# Tuning an antibody Fv against a Bacillota DUF2442 domain-containing protein

The target, a DUF2442 domain-containing protein: MKSPDIIRAKVLDDYLIHITFENGEERIFDIKPYLKYPVFKPLKDEKEFNSYKIVDGTIEWSCGADLSTDTFYIESKALKNNAIM

The starting antibody Fv: VH: EVQLQESGPSLVKPSQTLSLTCSVTGDFMDFLALSWIRKFPGNKLEYMGYIRRSGKATYHPSLKSRISITRDTSKNQHYLQLSSVTTEDTATYYCANKGPYYWGEGTLVTVSA VL: DIVLTQSPATLSVTPGDSVSLSCRASQSVSNKLHWYQQKSHESPRLLIKYANSLLSGIPSRFSGSGSGTDFTLSINSVETEDFGMYFCQQNYGNILTFGGGTKLEIK

Computed backbone of the complex, before any changes:
């Protein structure tokens, strides 16, 4: 079974991202574990963290950071009661 | 630490295809998305295109008919092919990440008869 | 394509001088204008992102200003290590483009 595509994302405080998937689920993803990697380090700058697009069902940052849709889905946490049904 | 290194021939004849490889090494997650940039004699830079994580490539419109950017994920290598070259394609070729924040060392390619 | 026009093409200065390099865009790029330095025999190095955000490790004598179509890179008290090429670059449009560069050279 394939992870649902991302259709919307909103960056939040503390390197969190509110993600809406095409199946209606809303999940919270934490980018902090990735900030140690060279491609992700620029995201520590708020202007870079806010500079992203939804492309091919996933999130791509202008600085070159990206992750697969599966990573965003599997490693995120469901919002309480938003994804039931 | 990330390291990018271009390799390929330094001399190519007109009308041939220029083929370059970018090898990626270092401490990184995976490096599926890269771009190619060239610097002409006279110091002008041109963003040639990039390949995103999905494998889809975006090219500069002036190169669209002659350029191919591909990769082999099992080798951590990206490839540039530029067909039907002329002396105007003489340049130093760089691979870089999308930003770009990280650049290869560059490789000079001369197109000459 | 968004054309970036840099001026002057060459700037000859003595160490200690303060200088300003201009970059003009053919259409607004908002704040999505970035500055690179390239010294002889080196790869380009990013100095400033988003018009005025200085990267970590870049000396404070470098600064950037502007928005929309007119941007400036300033170097306060040029040092001998600063000589080389300076490029502006935009990522507002569909394709990234670079300016033609300004060569900063010793007088």
């Amino acid at each position: 079974m394939k992870s649902p595509d991302i259709i919307r994302a909103k960056v939040l405080d503390d390197y969190l991202i509110h993600i809406t998937f095409e199946n209606g689920e809303e999940r919270i993803f934490d980018i902090k574990p990735y900030l140690k990697y060279p491609v992700f380090k620029p995201l520590k700058d708020e202007k870079e963290f806010n500079s992203y697009k939804i492309v091919d069902g996933t999130i791509e940052w202008s600085c070159g950071a990206d992750l697969s849709t599966d990573t965003f889905y599997i490693e995120s946490k469901a919002l309480k009661n938003n994804a039931i049904m | 630490e990330v390291q990018l290194q271009e390799s390929g021939p330094s001399l190519v004849k007109p009308s041939q295809t220029l083929s370059l490889t970018c090898s990626v090494t270092g401490d990184f997650m995976d490096f599926l998305a890269l771009s190619w940039i060239r610097k002409f004699p006279g110091n002008k830079l041109e963003y040639m295109g990039y390949i995103r994580r999905s494998g889809k490539a975006t090219y500069h419109p002036s190169l669209k008919s002659r350029i191919s950017i591909t990769r082999d994920t099992s080798k951590n290598q990206h490839y540039l092919q530029l067909s039907s070259v002329t002396t105007e394609d003489t340049a130093t070729y760089y691979c870089a990440n999308k930003g770009p924040y990280y650049w290869g060392e560059g490789t000079l390619v001369t197109v000459s008869a | 394509d968004i054309v970036l026009t840099q001026s002057p093409a060459t700037l000859s200065v003595t160490p200690g001088d303060s200088v300003s390099l201009s970059c003009r865009a053919s259409q607004s790029v908002s704040n999505k204008l970035h500055w690179y330095q390239q010294k002889s025999h080196e790869s380009p190095r990013l100095l400033i992102k988003y018009a005025n955000s200085l990267l970590s490790g870049i000396p404070s004598r470098f600064s950037g200003s502007g928005s929309g179509t007119d941007f400036t890179l300033s170097i306060n008290s040029v040092e001998t290590e600063d000589f080389g090429m300076y490029f502006c670059q935009q990522n507002y449009g569909n394709i990234l483009t670079f300016g033609g560069g300004t060569k900063l050279e010793i007088k």

Numbering runs sequentially along each chain, not by an antibody scheme. All binding effects and structures here come from prediction, not from laboratory tests.

The site has three parts. A hydrophobic patch, target Y34, Y37, P38 and V39, meets heavy-chain V2, M29, F31 and Y102. An acidic stretch, target D56, E60 and D66, pairs with heavy-chain R52, R53, K56 and K98. Target K47 and E48 face the light chain around CDR-L2. Each variant is built on the current lead, initially the starting Fv.

## Variant 1: heavy-chain Y101H

Carrying heavy-chain Y101H, the binder forms a weaker predicted interaction than the current lead. The CDR-H3 tyrosine rests against target P42, E48 and C63 and hydrogen-bonds to E48, while histidine holds no lasting contact. Those losses need not be the cause, since the polar imidazole may itself suit this spot poorly. The change is dropped.

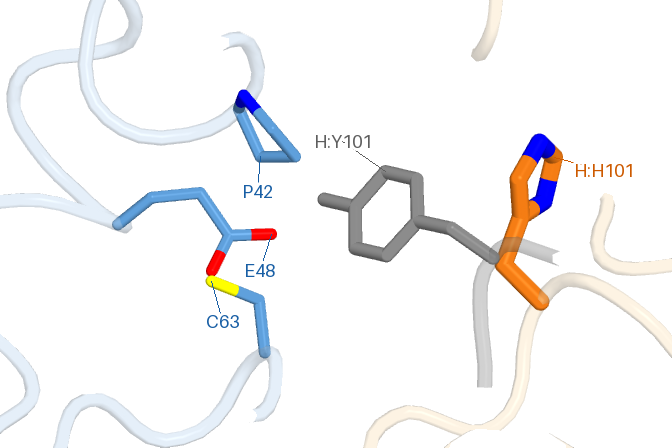
Heavy-chain Y101H beside target P42, E48 and C63, with the old side chain gray, the new one orange and target residues blue. In every panel, a dashed line is a polar contact in that particular model; some don't hold up in repeat predictions, and the text doesn't count them.

## Variant 2: light-chain N31D

With light-chain N31D, the binder likely ranks far below the current lead. The CDR-L1 asparagine has no stable partner, and aspartate gains a salt bridge to target K47. However, light-chain N52 and S53 lose their hydrogen bonds to that lysine, and heavy-chain R52 leaves target V55. This trade does not clearly explain so large a drop. The starting Fv stays.

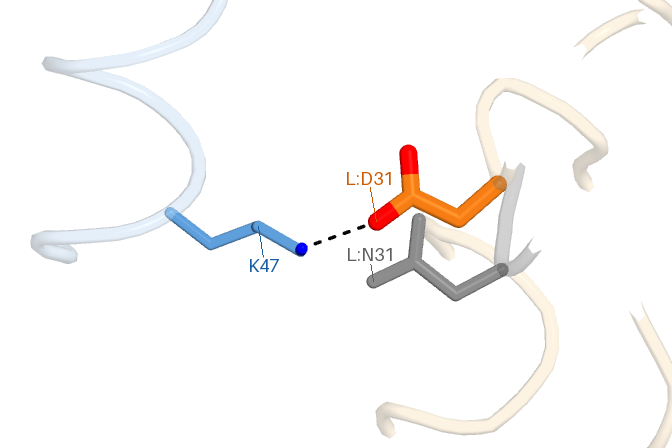
Light-chain N31D with target K47.

## Variant 3: heavy-chain R52K, light-chain Y50W and S53E

Predicted binding decreases sharply with heavy-chain R52K plus light-chain Y50W and S53E. In the lead, the arginine pairs with target E60, the tyrosine hydrogen-bonds to target E48 and S51, and the serine to target K47. The variant cannot be placed reliably on the target, so there are no new contacts to compare. All three changes are discarded.

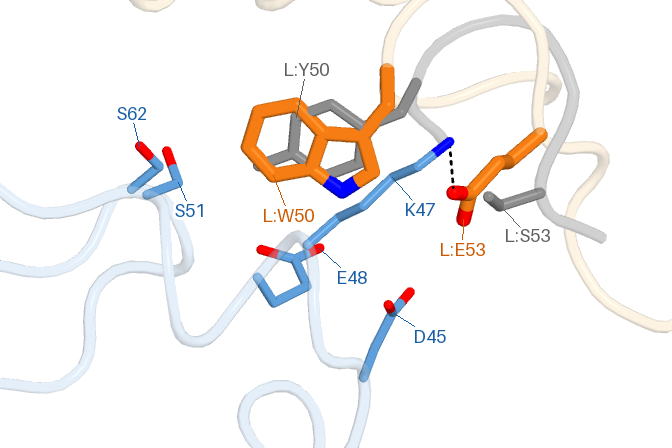
Light-chain Y50W and S53E with target D45, K47, E48, S51 and S62.

## Variant 4: heavy-chain D27S, G99Q and Y101I

Heavy-chain D27S, G99Q and Y101I leave the Fv a much weaker predicted binder. Serine loses a glancing contact with target P38, glutamine only grazes target S62 and C63, and isoleucine keeps none of the tyrosine's contacts. Replacing glycine may also restrict the CDR-H3 backbone, but the effects cannot be separated. The lead stands.

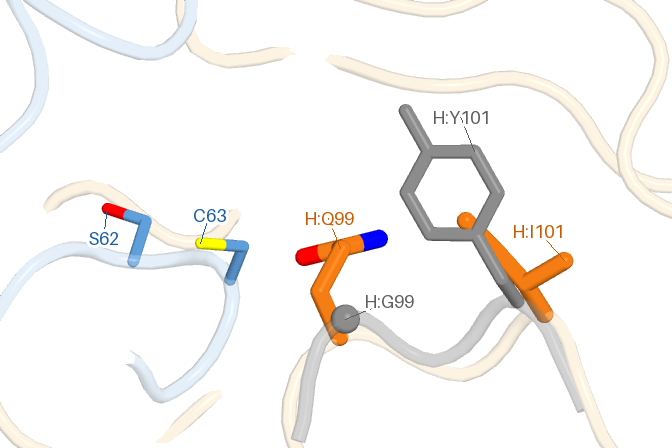
Heavy-chain Y101I and G99Q near target S62 and C63, with the old binder laid onto the new pose.

## Variant 5: heavy-chain D30S and F31L, light-chain N31D

The predicted effect of heavy-chain D30S and F31L with light-chain N31D is an improvement on the current lead. Heavy-chain position 30 has no persistent contact either way, and leucine gives up the phenylalanine's packing against target V39. Light-chain D31 again bridges to target K47. Elsewhere, heavy-chain D27 settles against target P38, and heavy-chain R53 gains hydrogen bonds with target G64 and D66.

Because the light-chain change fares badly alone, the CDR-H1 pair appears to make the difference, perhaps by reseating the loop or removing negative charge near an acidic site. All three changes carry forward.

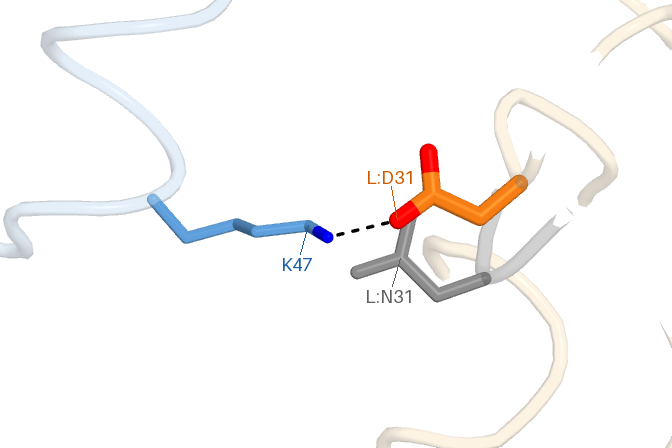
Light-chain N31D with target K47.

## Variant 6: heavy-chain K98A

Heavy-chain K98A comes out as favorable for predicted binding. The lysine forms salt bridges with target E60 and D66 and lies against target G64, whereas alanine just brushes target C63 and G64. Salt bridges are not free: burying a long, charged side chain costs hydration and flexibility, and CDR-H2 already supplies arginines for these acids. Plausibly the lysine costs more than it returns. This becomes the current lead.

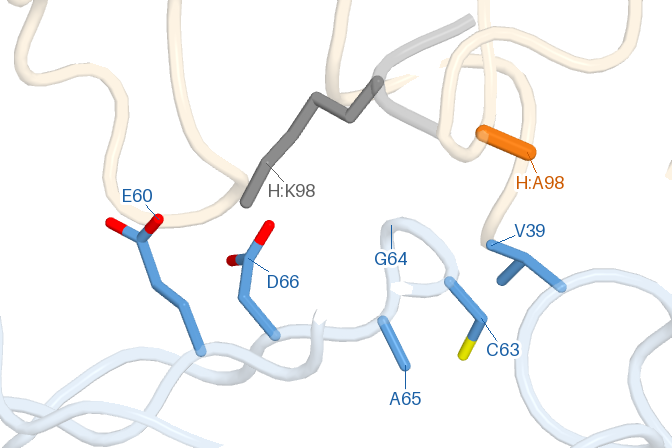
Heavy-chain K98A with target V39, E60, C63, G64, A65 and D66.

## Variant 7: heavy-chain L32S

Carrying heavy-chain L32S, the binder is expected to hold the target more weakly than the current lead. Serine contacts target V39, where leucine has no steady partner, but the binder shifts. Despite some new contacts, heavy-chain D27 leaves target P38, heavy-chain M29 leaves target F40, and heavy-chain R53 loses its bond to the target G64 backbone. Leucine may support the shape of CDR-H1, and it stays.

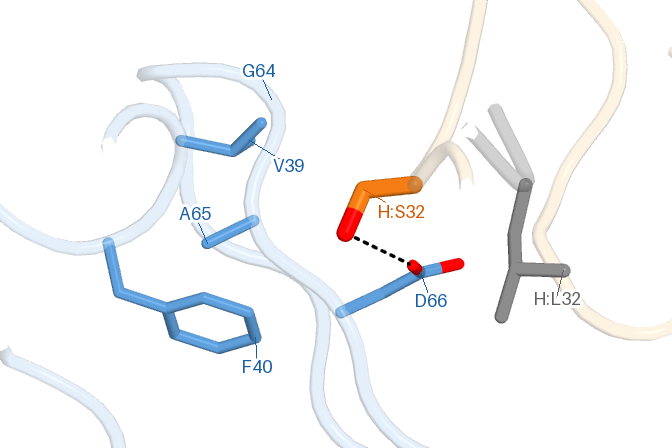
Heavy-chain L32S near target V39, F40, G64, A65 and D66, with the old binder laid onto the new pose.

## Variant 8: heavy-chain Y101A

With heavy-chain Y101A, the binder likely ranks above the current lead. The tyrosine's hydrogen bond to target E48 and packing against target C63 disappear, and alanine replaces neither, although heavy-chain K56 regains contact with target D56. Histidine also loses the tyrosine's contacts yet does worse in the starting background, so contacts alone do not explain this. A small side chain may let the remodelled interface settle better. Alanine is carried forward.

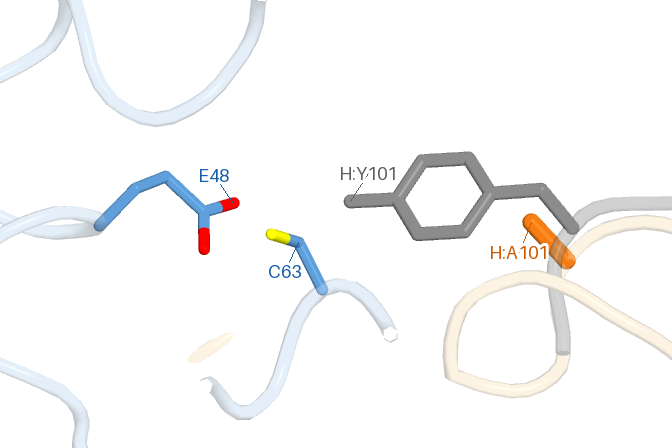
Heavy-chain Y101A with target E48 and C63.

## Variant 9: heavy-chain L32S, light-chain N52D and N94D

Computed binding drops steeply with heavy-chain L32S plus light-chain N52D and N94D. Neither light-chain position engages the target before or after, and the serine only skims target V39, F40, G64 and D66. The binder moves, and heavy-chain M29 trades target Y34, Y37 and F40 for V39. Leaving that aromatic cluster is a plausible cost, though no single change is isolated. The set is dropped.

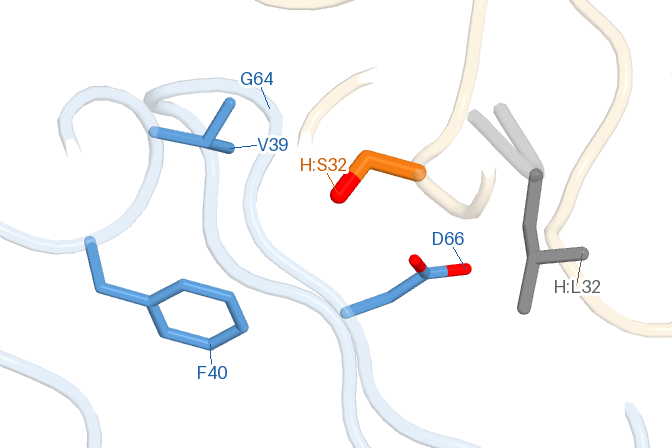
Heavy-chain L32S near target V39, F40, G64 and D66, with the old binder laid onto the new pose.

## Variant 10: heavy-chain A98K

Heavy-chain A98K leaves the Fv a far weaker binder in the prediction. The restored lysine presses against target C63 and G64 without recovering its salt bridges. Heavy-chain D27 loses target P38, and heavy-chain M29 loses target Y34 and Y37, suggesting that bulk here can disturb the hydrophobic patch. Alanine stays.

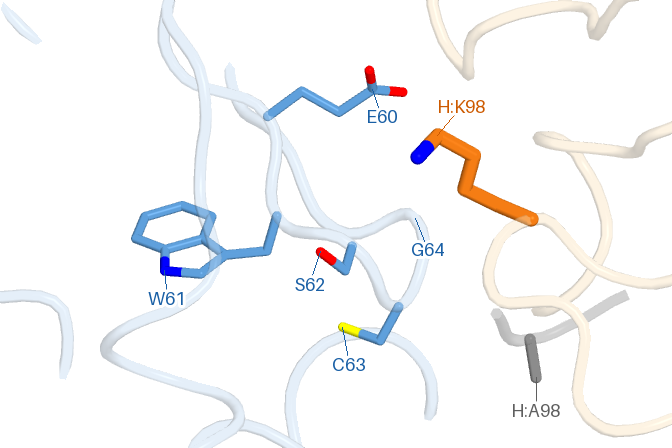
Heavy-chain A98K near target E60 through G64, with the old binder laid onto the new pose.

## Variant 11: light-chain N52D

Judged against the current lead, the modelled effect of light-chain N52D is about neutral. This asparagine no longer bonds to target K47 in the lead, and aspartate finds no partner either. A similarly sized residue at an unengaged position seems to matter little. The lead keeps asparagine.

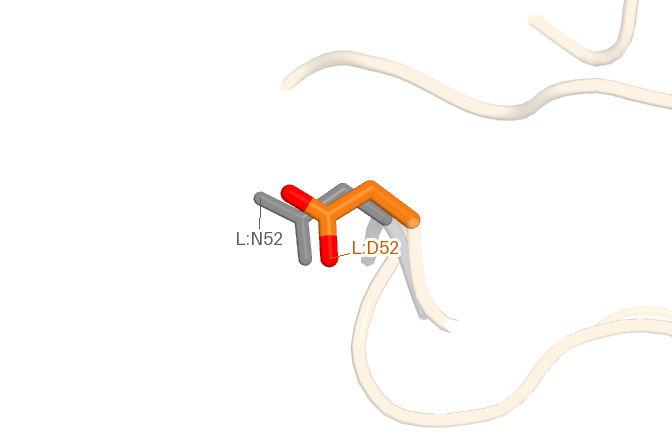
Light-chain N52D, with no target residue close enough to draw.

## Variant 12: heavy-chain K56S and A98K, light-chain V29I

Heavy-chain K56S and A98K with light-chain V29I register as strongly unfavorable for predicted binding. The set removes a lysine lying against target D56, restores a long side chain beside target C63 and G64, and enlarges a noncontacting CDR-L1 residue. No dependable pose emerges. Heavy-chain A98K is a suspect given its result alone, but the others may contribute. None is kept.

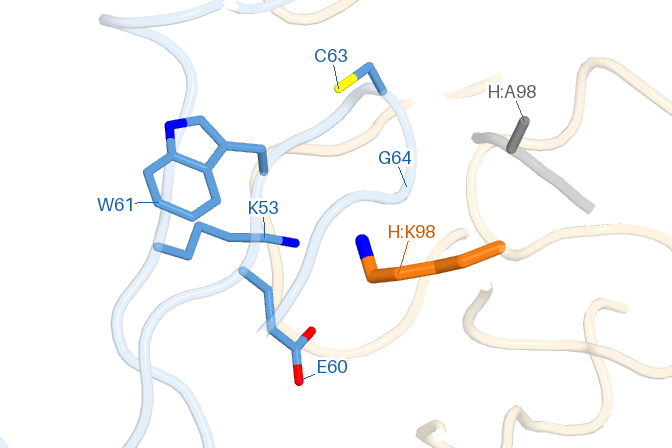
Heavy-chain A98K near target K53, E60, W61, C63 and G64, with the variant laid onto the earlier design's pose.

## Variant 13: heavy-chain L32S, L34W and A101Y

Carrying heavy-chain L32S, L34W and A101Y, the binder forms a far weaker modelled interaction than the current lead. All three positions gain contacts: serine and tryptophan reach target V39, and tyrosine recovers target P42, E48 and C63. But the pose changes, breaking the heavy-chain R53 bond to target G64 and pulling heavy-chain S54 off target S68. The local gains apparently cannot offset that repositioning, and the lead stands.

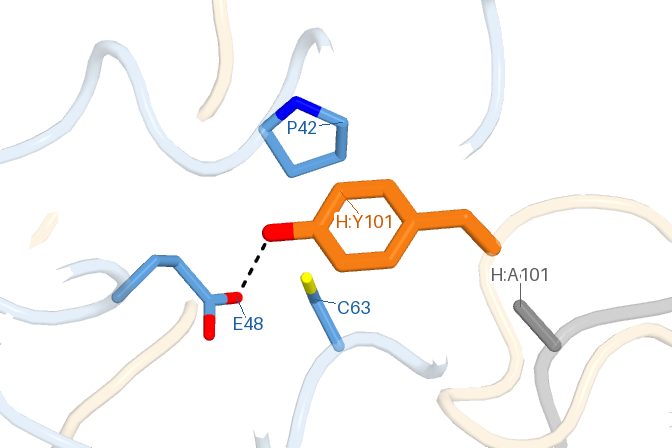
Heavy-chain A101Y with target P42, E48 and C63.

## Variant 14: heavy-chain L32S

With heavy-chain L32S alone, now in the heavy-chain A101 background, the binder likely ranks far below the current lead. Serine makes only faint contact with target V39, G64 and D66, and the same CDR-H2 links to target G64 and S68 disappear. Every variant containing this serine shifts the pose, which supports a structural role for the leucine. It is retained.

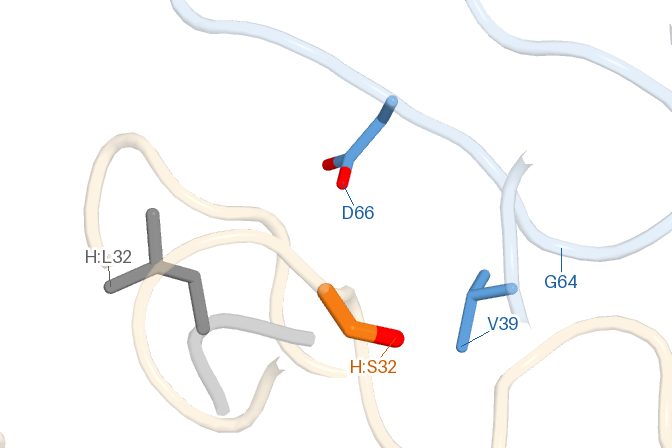
Heavy-chain L32S near target V39, G64 and D66, with the old binder laid onto the new pose.

## Variant 15: heavy-chain A98K and A101Y, light-chain N91S

Heavy-chain A98K and A101Y with light-chain N91S give a large decrease in predicted binding. Lysine regains its bridges to target E60 and D66, and tyrosine its hydrogen bond to target E48. The shorter serine keeps a backbone bond to target K53 but loses the asparagine's bond to target S62. The result fits the earlier preference for both alanines, though the light-chain loss may add to it. The lead is unchanged.

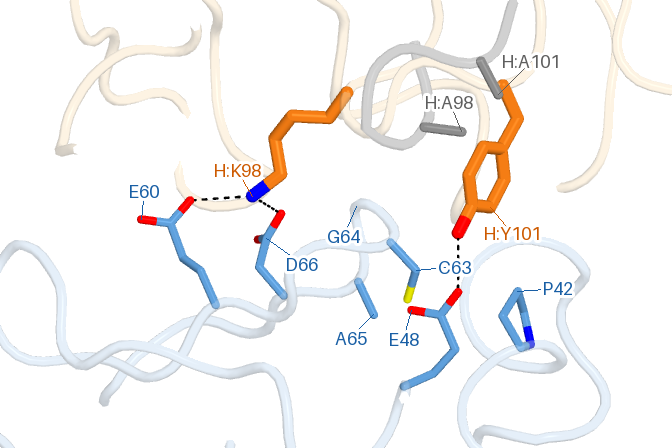
Heavy-chain A98K and A101Y with target P42, E48, E60, C63, G64 and D66.

## Variant 16: heavy-chain T58Y

Heavy-chain T58Y is predicted to leave the Fv a much weaker binder. Threonine hydrogen-bonds to target D56, while tyrosine, whose hydroxyl sits much farther out, leans on target V55 instead. Light-chain Y50 also loses its bond to target S51. A short hydrogen-bond donor seems to fit this part of CDR-H2 better, and threonine stays.

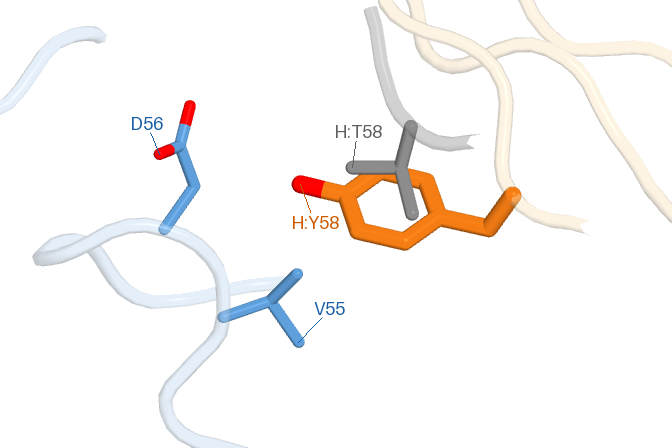
Heavy-chain T58Y with target V55 and D56.

## Variant 17: heavy-chain D27N

The computed effect of heavy-chain D27N is a large reduction in binding relative to the current lead. Both residues sit against target P38, but heavy-chain M29 loses target Y34. The carboxylate may help position CDR-H1, although the contacts hardly account for the size of the effect. Aspartate is kept.

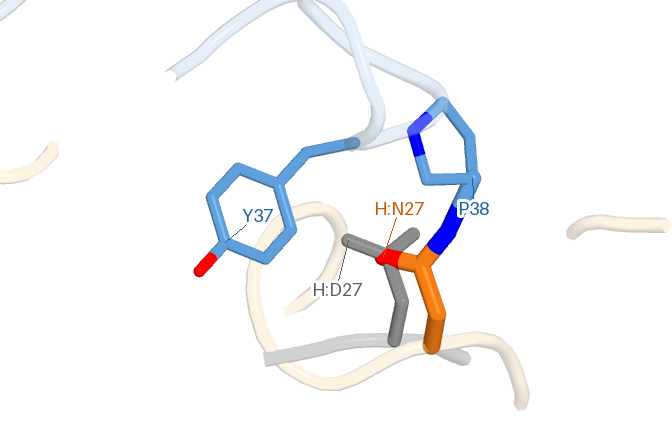
Heavy-chain D27N with target Y37 and P38.

## Variant 18: heavy-chain D27Y, T58R and A98F

Heavy-chain D27Y, T58R and A98F come out as strongly unfavorable for modelled binding. Arginine replaces the hydrogen bond to target D56 with a salt bridge and reaches target V55. Phenylalanine meets target S62, while tyrosine only grazes target P38 and V39. Heavy-chain M29 loses target Y34, Y37 and F40, so the added bulk may collectively pry it from the patch. The set is rejected.

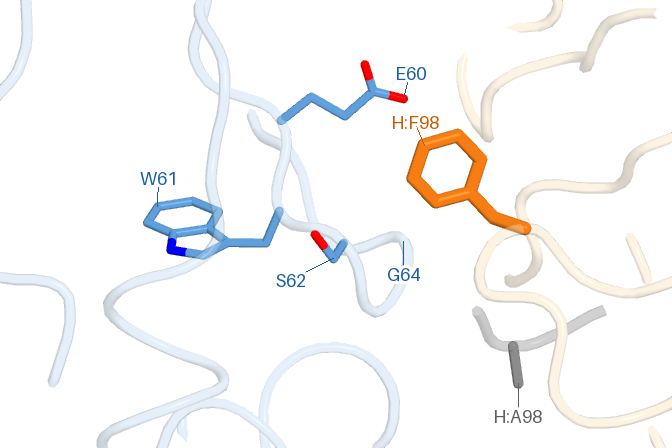
Heavy-chain A98F near target E60, W61, S62 and G64, with the old binder laid onto the new pose.

## The final design and what the target wants

The best design is variant 8, predicted to bind far better than the start. It carries heavy-chain D30S, F31L, K98A and Y101A, plus light-chain N31D.

Its sequence: VH: EVQLQESGPSLVKPSQTLSLTCSVTGDFMSLLALSWIRKFPGNKLEYMGYIRRSGKATYHPSLKSRISITRDTSKNQHYLQLSSVTTEDTATYYCANAGPAYWGEGTLVTVSA VL: DIVLTQSPATLSVTPGDSVSLSCRASQSVSDKLHWYQQKSHESPRLLIKYANSLLSGIPSRFSGSGSGTDFTLSINSVETEDFGMYFCQQNYGNILTFGGGTKLEIK

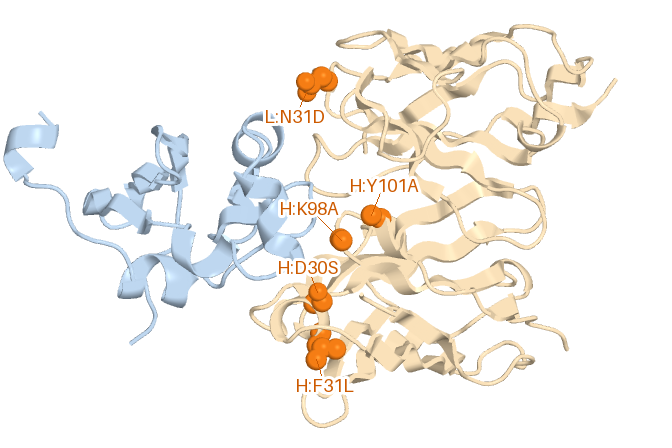
The final complex, with the target pale blue, the binder pale orange and side chains that differ from the start as orange spheres.

At the hydrophobic patch, the predictions favor a flexible nonpolar side chain, heavy-chain M29, against target Y34, Y37 and F40. They also favor aspartate at heavy-chain 27, beside target P38, and leucine at heavy-chain 32, apparently as loop support.

Along the acidic stretch, they favor positive charges and hydrogen-bond donors from CDR-H2. Heavy-chain R52 bridges to target D56 and E60, and heavy-chain R53 engages target D66 and the G64 backbone. Heavy-chain Y50 and T58 offer hydroxyls to target E60 and D56, respectively.

In the favored design, light-chain D31 pairs with target K47, though this change appears in an improvement only alongside heavy-chain D30S and F31L. Light-chain K49 and Y50 hold target E48, and light-chain N91 bonds to target K53 and S62. Many of these contact residues are never varied alone, so their importance is inferred from the structure.

In CDR-H3, the predictions favor alanine at heavy-chain 98 and 101. They argue against bulk there or at heavy-chain 58, serine at heavy-chain 32, and new contacts that come at the price of displacing heavy-chain M29 or R53.